Q: The target is an SDR family NAD(P)-dependent oxidoreductase: MTTQEGKTALITGSYGGLGTQFVNIHASHGGDLILVGRNAKKLADQQKEARRKYNVTAHIIDVDLSQPDAAQKIYDTCKKNGWTIDYLINNAGFGGQGEFIKRSMEQDMSMIAVNIETPTRLTKLFLPDFVKRGRYAWPTSSRLLRY

The starting minibinder is: MLTARELVEEVAELAETADVDSPEEVGRFFQRAQEARIAILISPSPSELEELAERLYQALVRVMDRIAERAEEKR

Structure prediction before any mutation:
Amino acid sequence: MTTQEGKTALITGSYGGLGTQFVNIHASHGGDLILVGRNAKKLADQQKEARRKYNVTAHIIDVDLSQPDAAQKIYDTCKKNGWTIDYLINNAGFGGQGEFIKRSMEQDMSMIAVNIETPTRLTKLFLPDFVKRGRYAWPTSSRLLRY
Amino acid sequence: MLTARELVEEVAELAETADVDSPEEVGRFFQRAQEARIAILISPSPSELEELAERLYQALVRVMDRIAERAEEKR
């Protein structure tokens, strides 16, 4: 198991079930965090716990990942504060639940934004930084990038 | 039909064997990783969640580190 000291992971959906696991694992190896989601209280609690339990740096970006400017806001916040990331973990999102015909248009468009659009935009925004530093992170939508 | 465990096992194998200089193989890795993530979210006992999350995390980090190592070698 490799130490992650000096390595920063940006994790979307950081306080969800799987997101919490990724945060705790990375922090337990000494890795620093950028925690991203739309619930400011849960993010603040997660930040405090990571700092207390693992003695790592944890930053917060409070943003609604379904919004068209979400990826740009995340990127701009990182650049403004001088936060360099080593890992982009596009964890936010969820498979559709329930019958398609019963879901509202708004629900389905929001799921597409969170699952596909925002991760794609994040990857494209951070990609030059990864290439310059020798880091690489493809989104869950790399199949879309190729088509 | 693959279970979450089977998908995570495949992703862990790909993390070691994928040609990180191939955009096609890297793309396939991240696609399988996302399939594994979704399978974990919909099939869980709590102890299985922790184990599979650890293995998926390690696979993700491994591929990203291998990509970085190759880029460093090319500089």
């Amino acid at each position: 198991m490799t130490t992650q000291e000096g390595k920063t992971a940006l994790i979307t959906g950081s306080y969800g079930g799987l997101g919490t696991q990724f945060v705790n694992i990375h922090a337990s190896h000494g890795g620093d965090l950028i925690l991203v989601g739309r619930n400011a209280k849960k993010l603040a609690d997660q930040q405090k716990e990571a700092r207390r339990k693992y003695n790592v740096t944890a930053h917060i970006i409070d943003v609604d990942l379904s919004q068209p400017d979400a990826a740009q806001k995340i990127y701009d916040t990182c650049k403004k504060n001088g936060w360099t990331i080593d890992y982009l973990i596009n964890n936010a999102g969820f498979g559709g639940q329930g019958e398609f015909i019963k879901r509202s248009m708004e629900q389905d468009m929001s799921m597409i934004a969170v699952n596909i659009e925002t991760p794609t935009r994040l990857t494209k925004l951070f990609l030059p930084d990864f290439v310059k530093r020798g880091r690489y992170a493809w989104p869950t939508s790399s199949r879309l990038l190729r088509y | 039909m693959l279970t979450a465990r089977e998908l995570v096992e495949e992703v862990a194998e790909l993390a070691e064997t994928a040609d990180v200089d191939s955009p096609e193989e890297v793309g396939r890795f991240f696609q399988r990783a996302q399939e594994a993530r979704i399978a974990i979210l919909i099939s869980p006992s709590p102890s299985e969640l922790e184990e599979l999350a650890e293995r998926l995390y390690q696979a993700l980090v491994r591929v990203m580190d291998r990509i970085a190592e190759r880029a460093e070698e090319k500089r």

A: All structures and effects on binding here are computed predictions, presumably reasonable guesses, and none is measured.

Q: Is the variant with p.Phe30Ile, p.Tyr57Ala and p.Ile67Val a better binder than the starting design?

A: No, it is predicted to be far poorer. In the starting binder, Phe30 rests on target Trp138 and Ile67 on target Tyr136, while Tyr57 lies against target Phe22, Ile25 and His26 and hydrogen-bonds to that histidine. Each replacement shrinks a side chain, and the variant cannot be placed reliably on the target. Lost nonpolar surface is a plausible cause, though no single replacement can be blamed. The starting design remains the best so far, the incumbent.

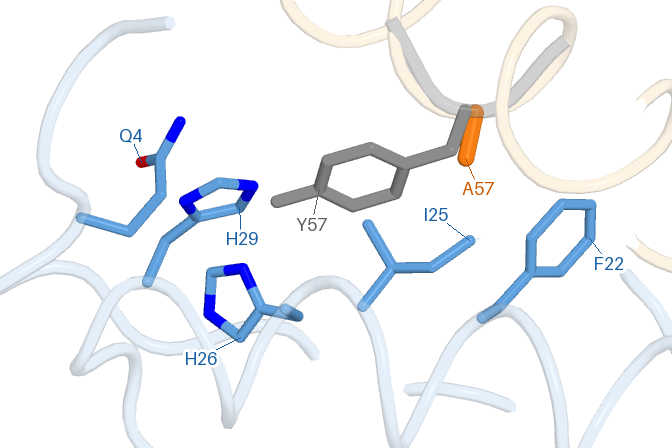
Binder p.Tyr57Ala is overlaid on the earlier pose near target Phe22, Ile25 and His26, with the old side chain gray, the new one orange and target residues blue. Only one of the repeated predictions is pictured each time, with dashes for its possible hydrogen bonds; the discussion ignores those that don't recur across predictions.

Q: Would p.Tyr57Leu alone bind better or worse than the incumbent?

A: Neither; predicted binding is about the same, so tyrosine stays. Leucine still covers target Phe22 and Ile25 but gives up His26 and its hydrogen bond. Elsewhere, the binder gains contacts with target Trp138 and Gln21, while its losses include the salt bridge from its Asp65 to target Lys7. This suggests that hydrophobic bulk matters more here than the hydroxyl does.

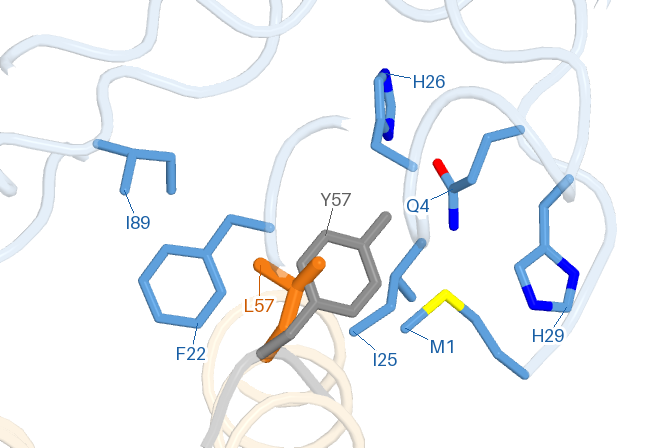
Binder p.Tyr57Leu is shown with target Phe22, Ile25, His26 and Ile89.

Q: How does the variant with p.Val26Met, p.Leu56Val and p.Gln58Ala fare?

A: It fares worse in the prediction and is set aside. Binder Val26 and Gln58 only graze the target, and their replacements find no lasting contact. At binder position 56, valine still meets target Phe22, as leucine does, but the binder sits differently. Valine's shorter reach and lower helix propensity may contribute, though its effect is not isolated.

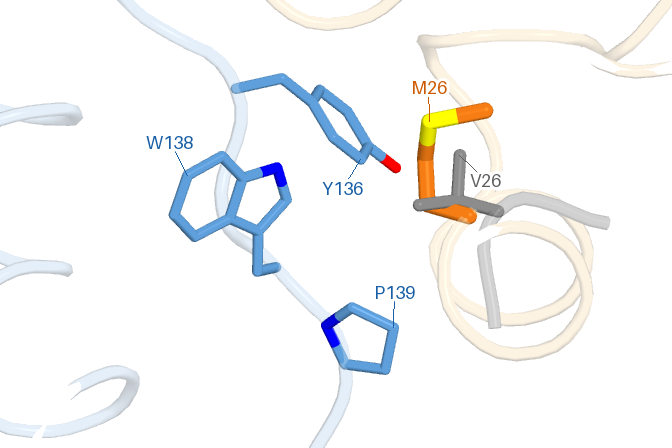
Binder p.Val26Met is shown with target Tyr136, Trp138 and Pro139.

Q: Does p.Met64Gln weaken or strengthen the binder's grip?

A: It strengthens the predicted grip, and this variant becomes the incumbent. Met64, in the binder's third helix, lies against target Tyr87. Glutamine keeps that contact and adds a hydrogen bond to the backbone of target Leu88, in a strand, as the binder settles into a new position. An amide on a side chain of similar length probably suits the backbone polar groups available there.

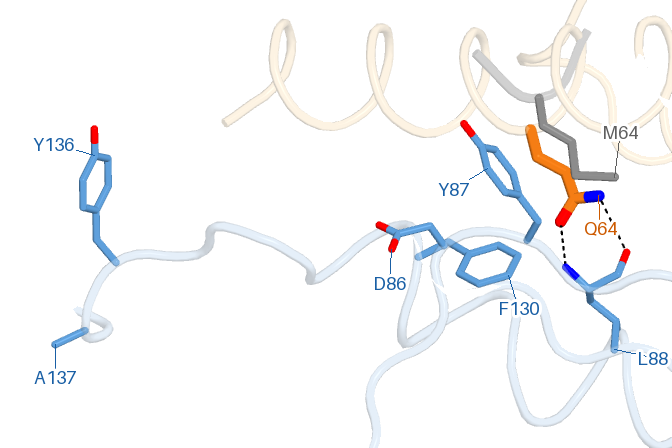
Binder p.Met64Gln is shown with target Tyr87, Leu88 and Phe130.

Q: Is the p.Arg75Lys version a better binder than this incumbent?

A: No, they are predicted to be on par, and arginine stays. At the binder's tip, Arg75 touches target Gly134 and Tyr136 and hydrogen-bonds to the Gly134 backbone. Lysine keeps the charge but holds no stable contact, and the binder shifts. These terminal contacts apparently contribute little.

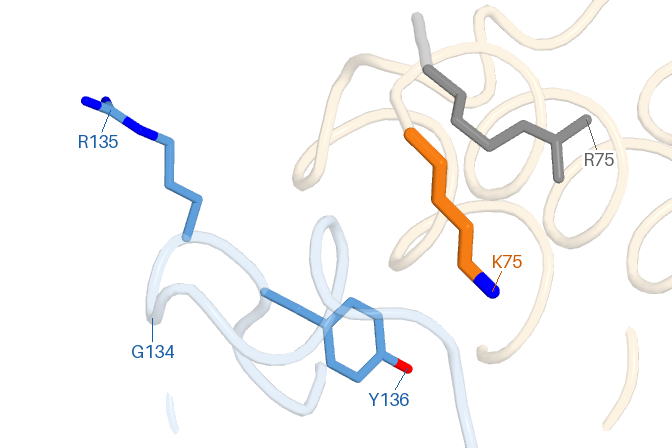
Binder p.Arg75Lys is shown with target Gly134, Arg135 and Tyr136.

Q: Would p.Leu41Ile, p.Tyr57Leu, p.Leu60Val and p.Gln64Asp together bind better or worse?

A: Far worse, by prediction, so none is kept. In the incumbent, Leu41 meets target Leu18, Tyr57 covers the patch around target Phe22, and Leu60 skims target Ile89. The variant has no trustworthy bound arrangement to compare. Aspartate is charged and shorter than glutamine, so it might miss the target Leu88 backbone, but the other replacements could matter too.

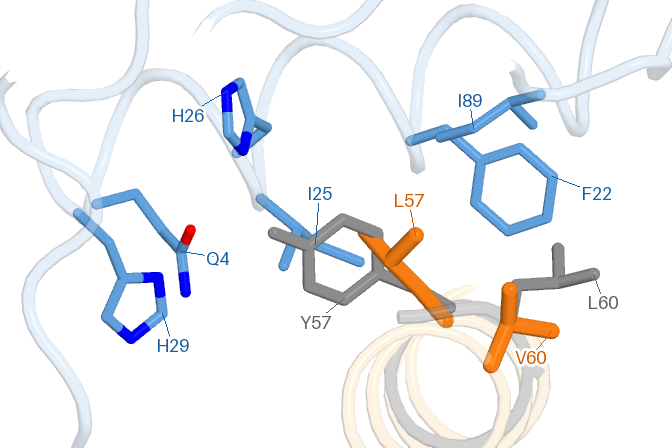
Binder p.Tyr57Leu and p.Leu60Val are shown with target Phe22, Ile25, His26 and Ile89.

Q: How does the combination of p.Arg37Val, p.Tyr57Ser, p.Gln64Phe and p.Ala71Trp fare?

A: It is predicted to fare far worse and is dropped. It removes the side chains through which binder Arg37, Tyr57 and Gln64 hydrogen-bond to the target's Asn91 backbone, His26 and Leu88 backbone, respectively. It also puts a large ring where binder Ala71 sits against target Val131. Lost bonds and crowding are both plausible, but no dependable complex emerges to distinguish them.

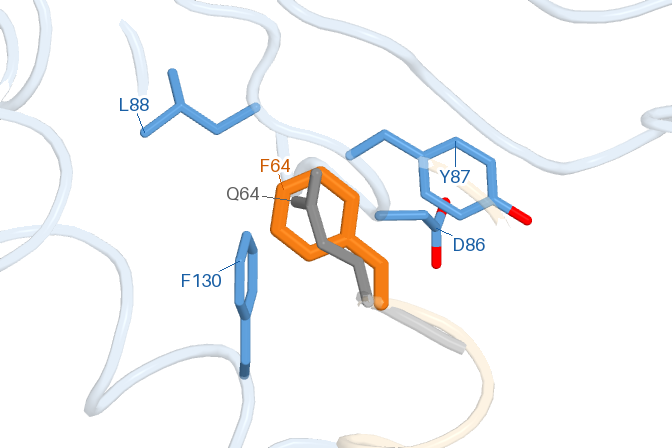
Binder p.Gln64Phe is overlaid on the earlier pose near target Tyr87, Leu88 and Phe130.

Q: Do p.Glu50Met, p.Val61Ile and p.Gln64Lys weaken or strengthen the grip?

A: They greatly weaken the modelled grip, and the incumbent stands. Binder Glu50 hardly reaches target Gln21, whereas Val61 and Gln64 both lean on target Tyr87. The variant's placement is uncertain, so it is only an inference that extra bulk beside that ring, or a positive charge in place of the amide, fits poorly.

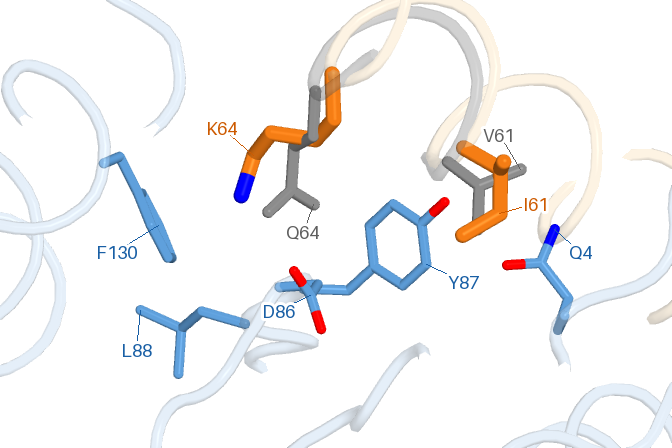
Binder p.Gln64Lys and p.Val61Ile are shown with target Asp86, Tyr87 and Leu88.

Q: Is the variant with p.Glu25Ala, p.Leu49Val, p.Gln58Glu and p.Ala68Pro a better binder?

A: Yes, it is the better predicted binder, and all these replacements pass into the new incumbent. Binder position 25 has no regular target contact either way, and position 49 still only brushes target Leu18 and Gln21. Binder Glu58 trades a faint touch on target His29 for packing against Met1. Binder Pro68 grazes target Phe130 and Gly134, where alanine grazes Arg133.

Elsewhere, binder Phe30, Leu41 and Ile67 gain contacts with target Thr123, Gly17 and Phe130, respectively. Proline usually disturbs a helix and might adjust how this one lies, but no replacement can be credited individually.

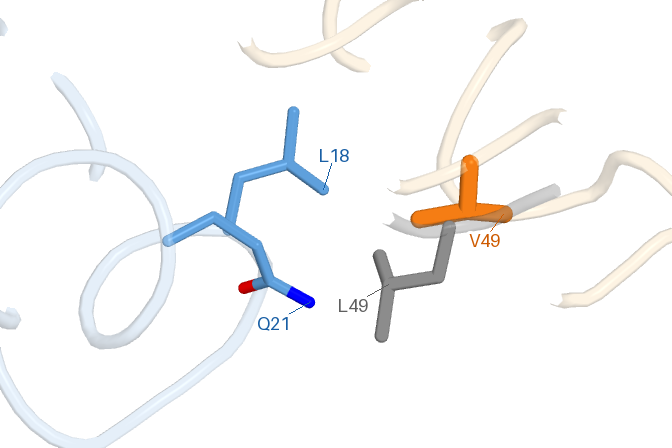
Binder p.Leu49Val is shown with target Leu18 and Gln21.

Q: Would adding p.Arg37Gln, p.Ile38Gln and p.Glu72Arg make it bind better or worse?

A: Better, according to the prediction, and this variant takes over as incumbent. Binder Gln37 keeps arginine's contacts with target Leu18 and Asn91, including the Asn91 backbone hydrogen bond, but loses the bond to the Asn90 backbone. Binder position 38 has no lasting contact before or after, and position 72 meets target Gly134 with either charge. The unchanged binder Gln34 now hydrogen-bonds to the target Asn115 backbone and rests on Pro119, so the benefit may come indirectly, from better seating of the second helix.

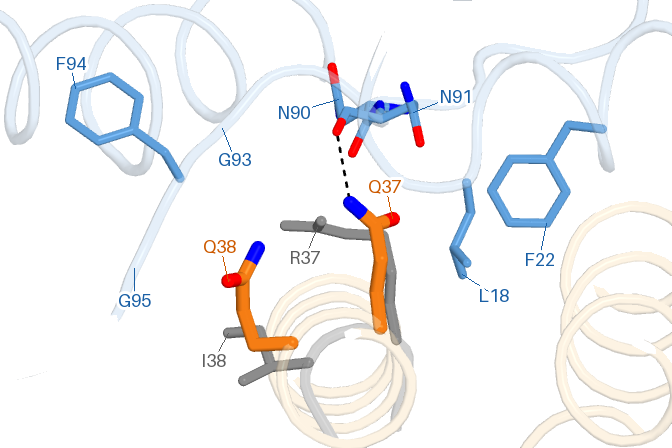
Binder p.Arg37Gln and p.Ile38Gln are shown with target Leu18, Asn90 and Asn91.

Q: How does p.Glu54Leu fare against the target?

A: It fares about equally in the prediction and is not adopted. Binder Glu54 scarcely meets target Ile25, while leucine packs against it. The pairing makes chemical sense, but an added hydrophobic contact need not improve a design.

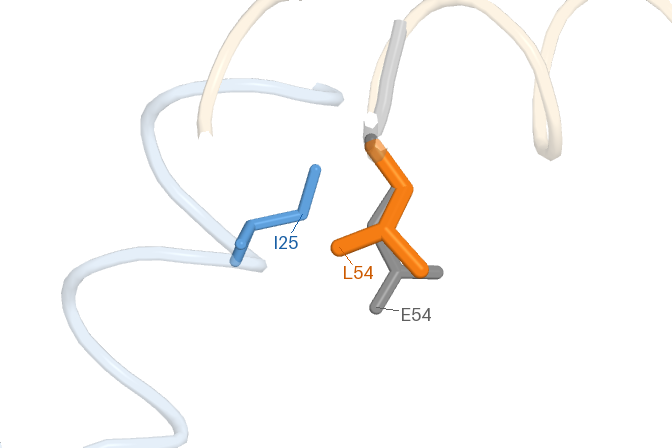
Binder p.Glu54Leu is shown with target Ile25.

Q: Do p.Gln34Ala, p.Leu41Tyr and p.Gln64Val loosen or tighten the grip?

A: They are expected to loosen it greatly, and none carries forward. Binder Ala34 loses the bond to the target Asn115 backbone and meets Arg143 instead. Binder Tyr41 gives up leucine's place on target Gly17 and Leu18, and Val64 keeps target Tyr87 but loses Leu88 and Phe130. The binder moves, and its Gln37 also loses the bond to target Asn91. Neither alanine nor valine has a side chain that can hydrogen-bond, which probably explains part of the decline.

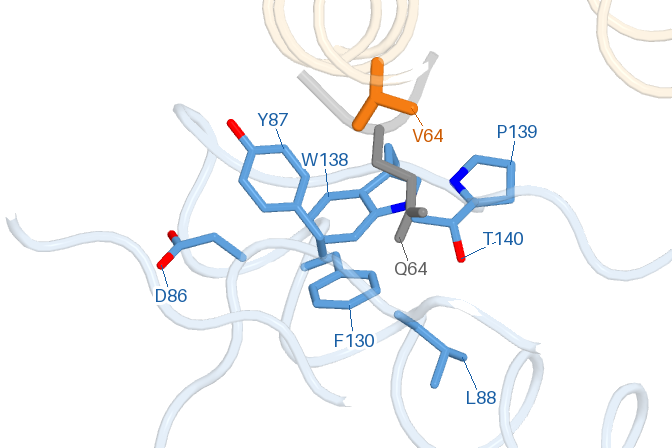
Binder p.Gln64Val is shown with target Tyr87, Leu88 and Phe130.

Q: Is the p.Ala71Met version a better binder?

A: No, it is computed to be poorer, so alanine stays. Both side chains touch target Val131 and Gly134. With methionine, binder Leu60 and Arg72 gain contacts with target Ile89 and Ala137, but binder Ile67 loses target Leu127. A small residue here may let the binder's helix sit more snugly against the target's.

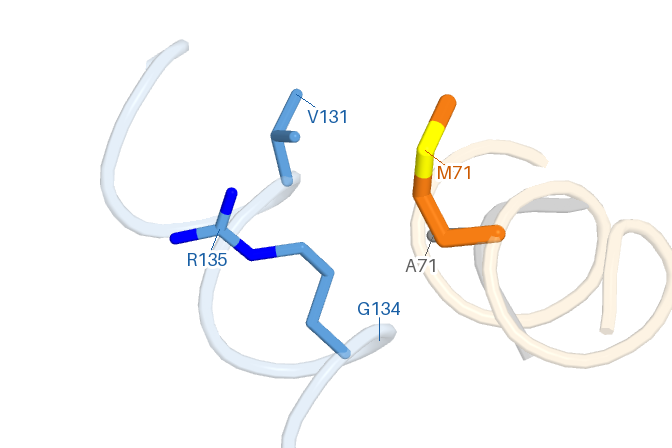
Binder p.Ala71Met is shown with target Val131, Gly134 and Arg135.

Q: Would p.Glu9Asp bind better or worse?

A: Neither; modelled binding is about the same, and glutamate is retained. Position 9 lies in the binder's first helix, and neither residue engages the target, so shortening the side chain while keeping its charge presumably leaves the interface alone.

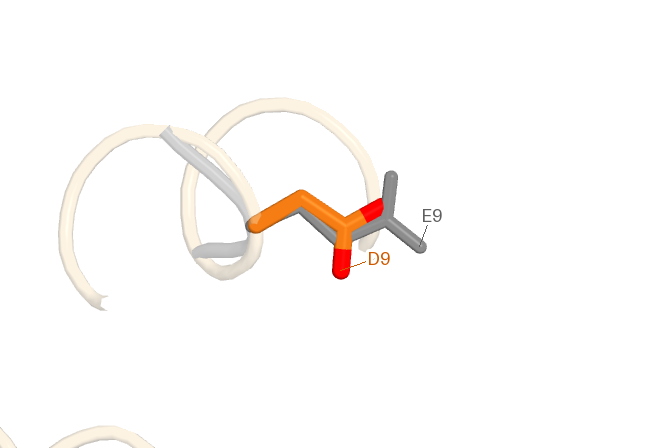
Binder p.Glu9Asp is shown, with no target residue near enough to draw.

Q: How does p.Arg75Gln fare?

A: It is predicted to fare about equally, leaving the incumbent in place. Binder Arg75 now lies against target Arg135 and hydrogen-bonds to its backbone. Glutamine does both and adds a bond to the target Gly134 backbone, while binder Tyr57 picks up target Met1. As with lysine, the change matters little, perhaps because the chain end is flexible.

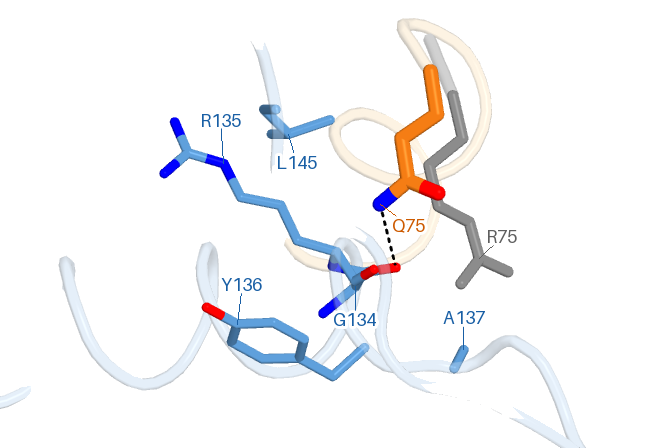
Binder p.Arg75Gln is shown with target Gly134, Arg135 and Tyr136.

Q: Do p.Leu41His, p.Glu54Lys and p.Tyr57Ser weaken or strengthen the grip?

A: They weaken the predicted grip sharply and are discarded. Binder His41 fails to hold target Gly17 and Leu18. Binder Ser57 still touches target Phe22 and Ile25 but loses His26 and Ile89. Binder Lys54 meets target Ile25 more fully than glutamate does, and Gln37 switches its backbone partner from target Asn91 to Asn90. Reduced hydrophobic cover at binder positions 41 and 57 seems the likeliest cause, though their shares are unknown.

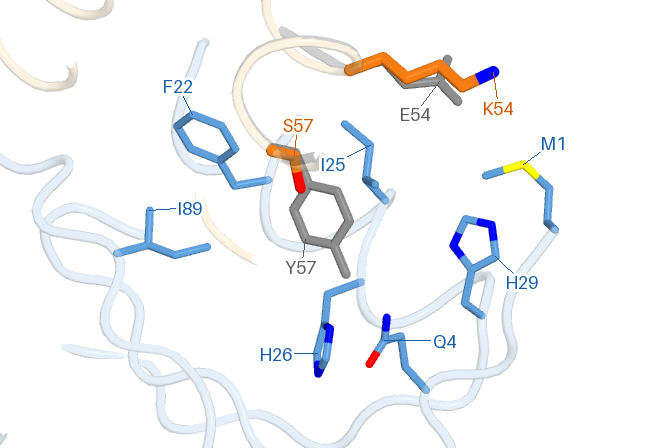
Binder p.Tyr57Ser and p.Glu54Lys are shown with target Phe22, Ile25, His26 and Ile89.

Q: Is the variant with p.Leu41Val, p.Leu60Met, p.Val61Ala and p.Ile67Leu a better binder?

A: No, its predicted binding is far poorer, and the incumbent holds. Binder Val41 only skims target Leu18, Met60 meets target Trp138 instead of Phe22, and Ala61 loses target Tyr87. Binder Leu67 leaves target Leu127, Phe130 and Val131 for Tyr136. The binder is repositioned, and its Phe30 and Gln34 change partners too. Since every replacement stays nonpolar, side-chain shape appears to matter as well as hydrophobicity.

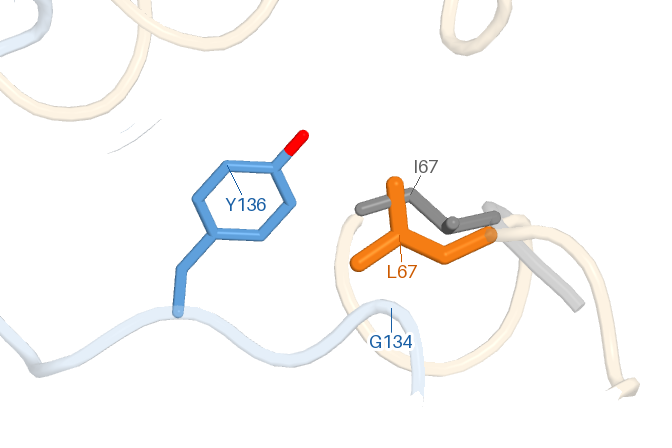
Binder p.Ile67Leu is shown near target Gly134 and Tyr136, with the old binder overlaid on the new pose.

Q: Would p.Leu41Trp, p.Glu54Lys, p.Arg72Gln and p.Arg75Asp together bind better or worse?

A: Far worse in the prediction, so they are not kept. Binder Trp41 lies on target Gly93 instead of Gly17 and Leu18, while Gln72 and Asp75 let go of target Gly134 and Arg135. Binder Lys54 packs against target Ile25, and Gln37 gains hydrogen bonds to target Asn90 and Asn91, but the shifted binder loses contacts with target Asn115, Pro119 and Thr123. The bulky tryptophan may displace the second helix, though the other replacements prevent a firm conclusion.

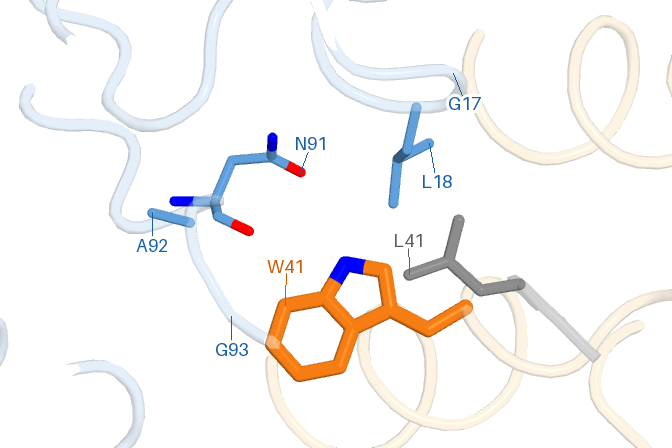
Binder p.Leu41Trp is shown with target Gly17, Leu18 and Gly93.

Q: How does the variant with p.Gln37Tyr, p.Leu56Pro and p.Tyr57Asp fare?

A: It is computed to fare far worse, and the incumbent remains. Binder Gln37 normally bonds to the target Asn91 backbone, while Leu56 and Tyr57 cover target Phe22. No credible docking is found for the variant. Losing the amide, putting proline within the third helix and bringing a charge to a nonpolar patch could each contribute.

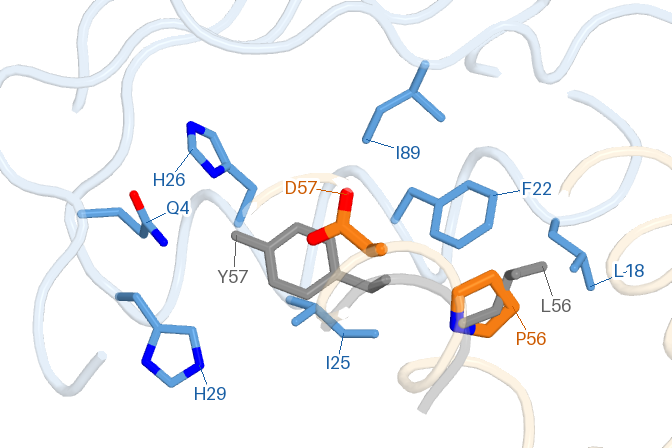
Binder p.Tyr57Asp and p.Leu56Pro are overlaid on the earlier pose near target Phe22, Ile25 and His26.

Q: Which design is best overall?

A: The one combining p.Met64Gln with p.Glu25Ala, p.Leu49Val, p.Gln58Glu and p.Ala68Pro, followed by p.Arg37Gln, p.Ile38Gln and p.Glu72Arg. It is predicted to bind far better than the starting design, and its interface is modelled with confidence.

Its sequence is: MLTARELVEEVAELAETADVDSPEAVGRFFQRAQEAQQAILISPSPSEVEELAERLYEALVRVQDRIPERAREKR

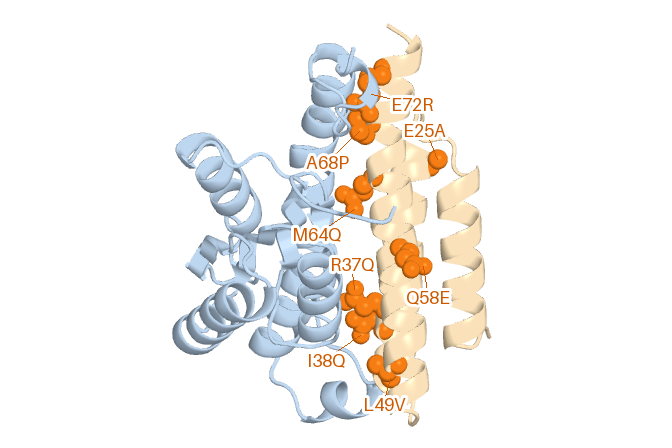
The whole final complex shows the target in pale blue, the binder in pale orange and side chains that differ from the start as orange spheres.

Q: What does this target want from a binder?

A: The predictions favor closely fitting nonpolar side chains, together with amides that reach the target's backbone. The clearest case is glutamine at binder position 64, an improvement on its own, which bonds to target Leu88 and lies against Tyr87 and Phe130. On the second helix, binder Gln34 and Gln37 similarly reach target Asn115 and Asn91, though their individual value is untested.

For packing, they favor binder Leu41 on target Gly17 and Leu18, Phe30 on target Thr123, Leu56 and Leu60 on target Phe22, Val61 on target Tyr87, and Ile67 among target Leu127, Phe130 and Val131. Binder position 57 suits a large hydrophobic residue over target Phe22 and Ile25, with leucine matching tyrosine in the starting design, while position 71 prefers alanine to methionine. The single replacements at binder positions 9, 54 and 75 make little difference.

The predictions disfavor variants that replace binder Leu41 or Gln64, or put a small or charged residue at position 57. Those changes always come with others, so they are patterns to avoid, with the cost of each still uncertain.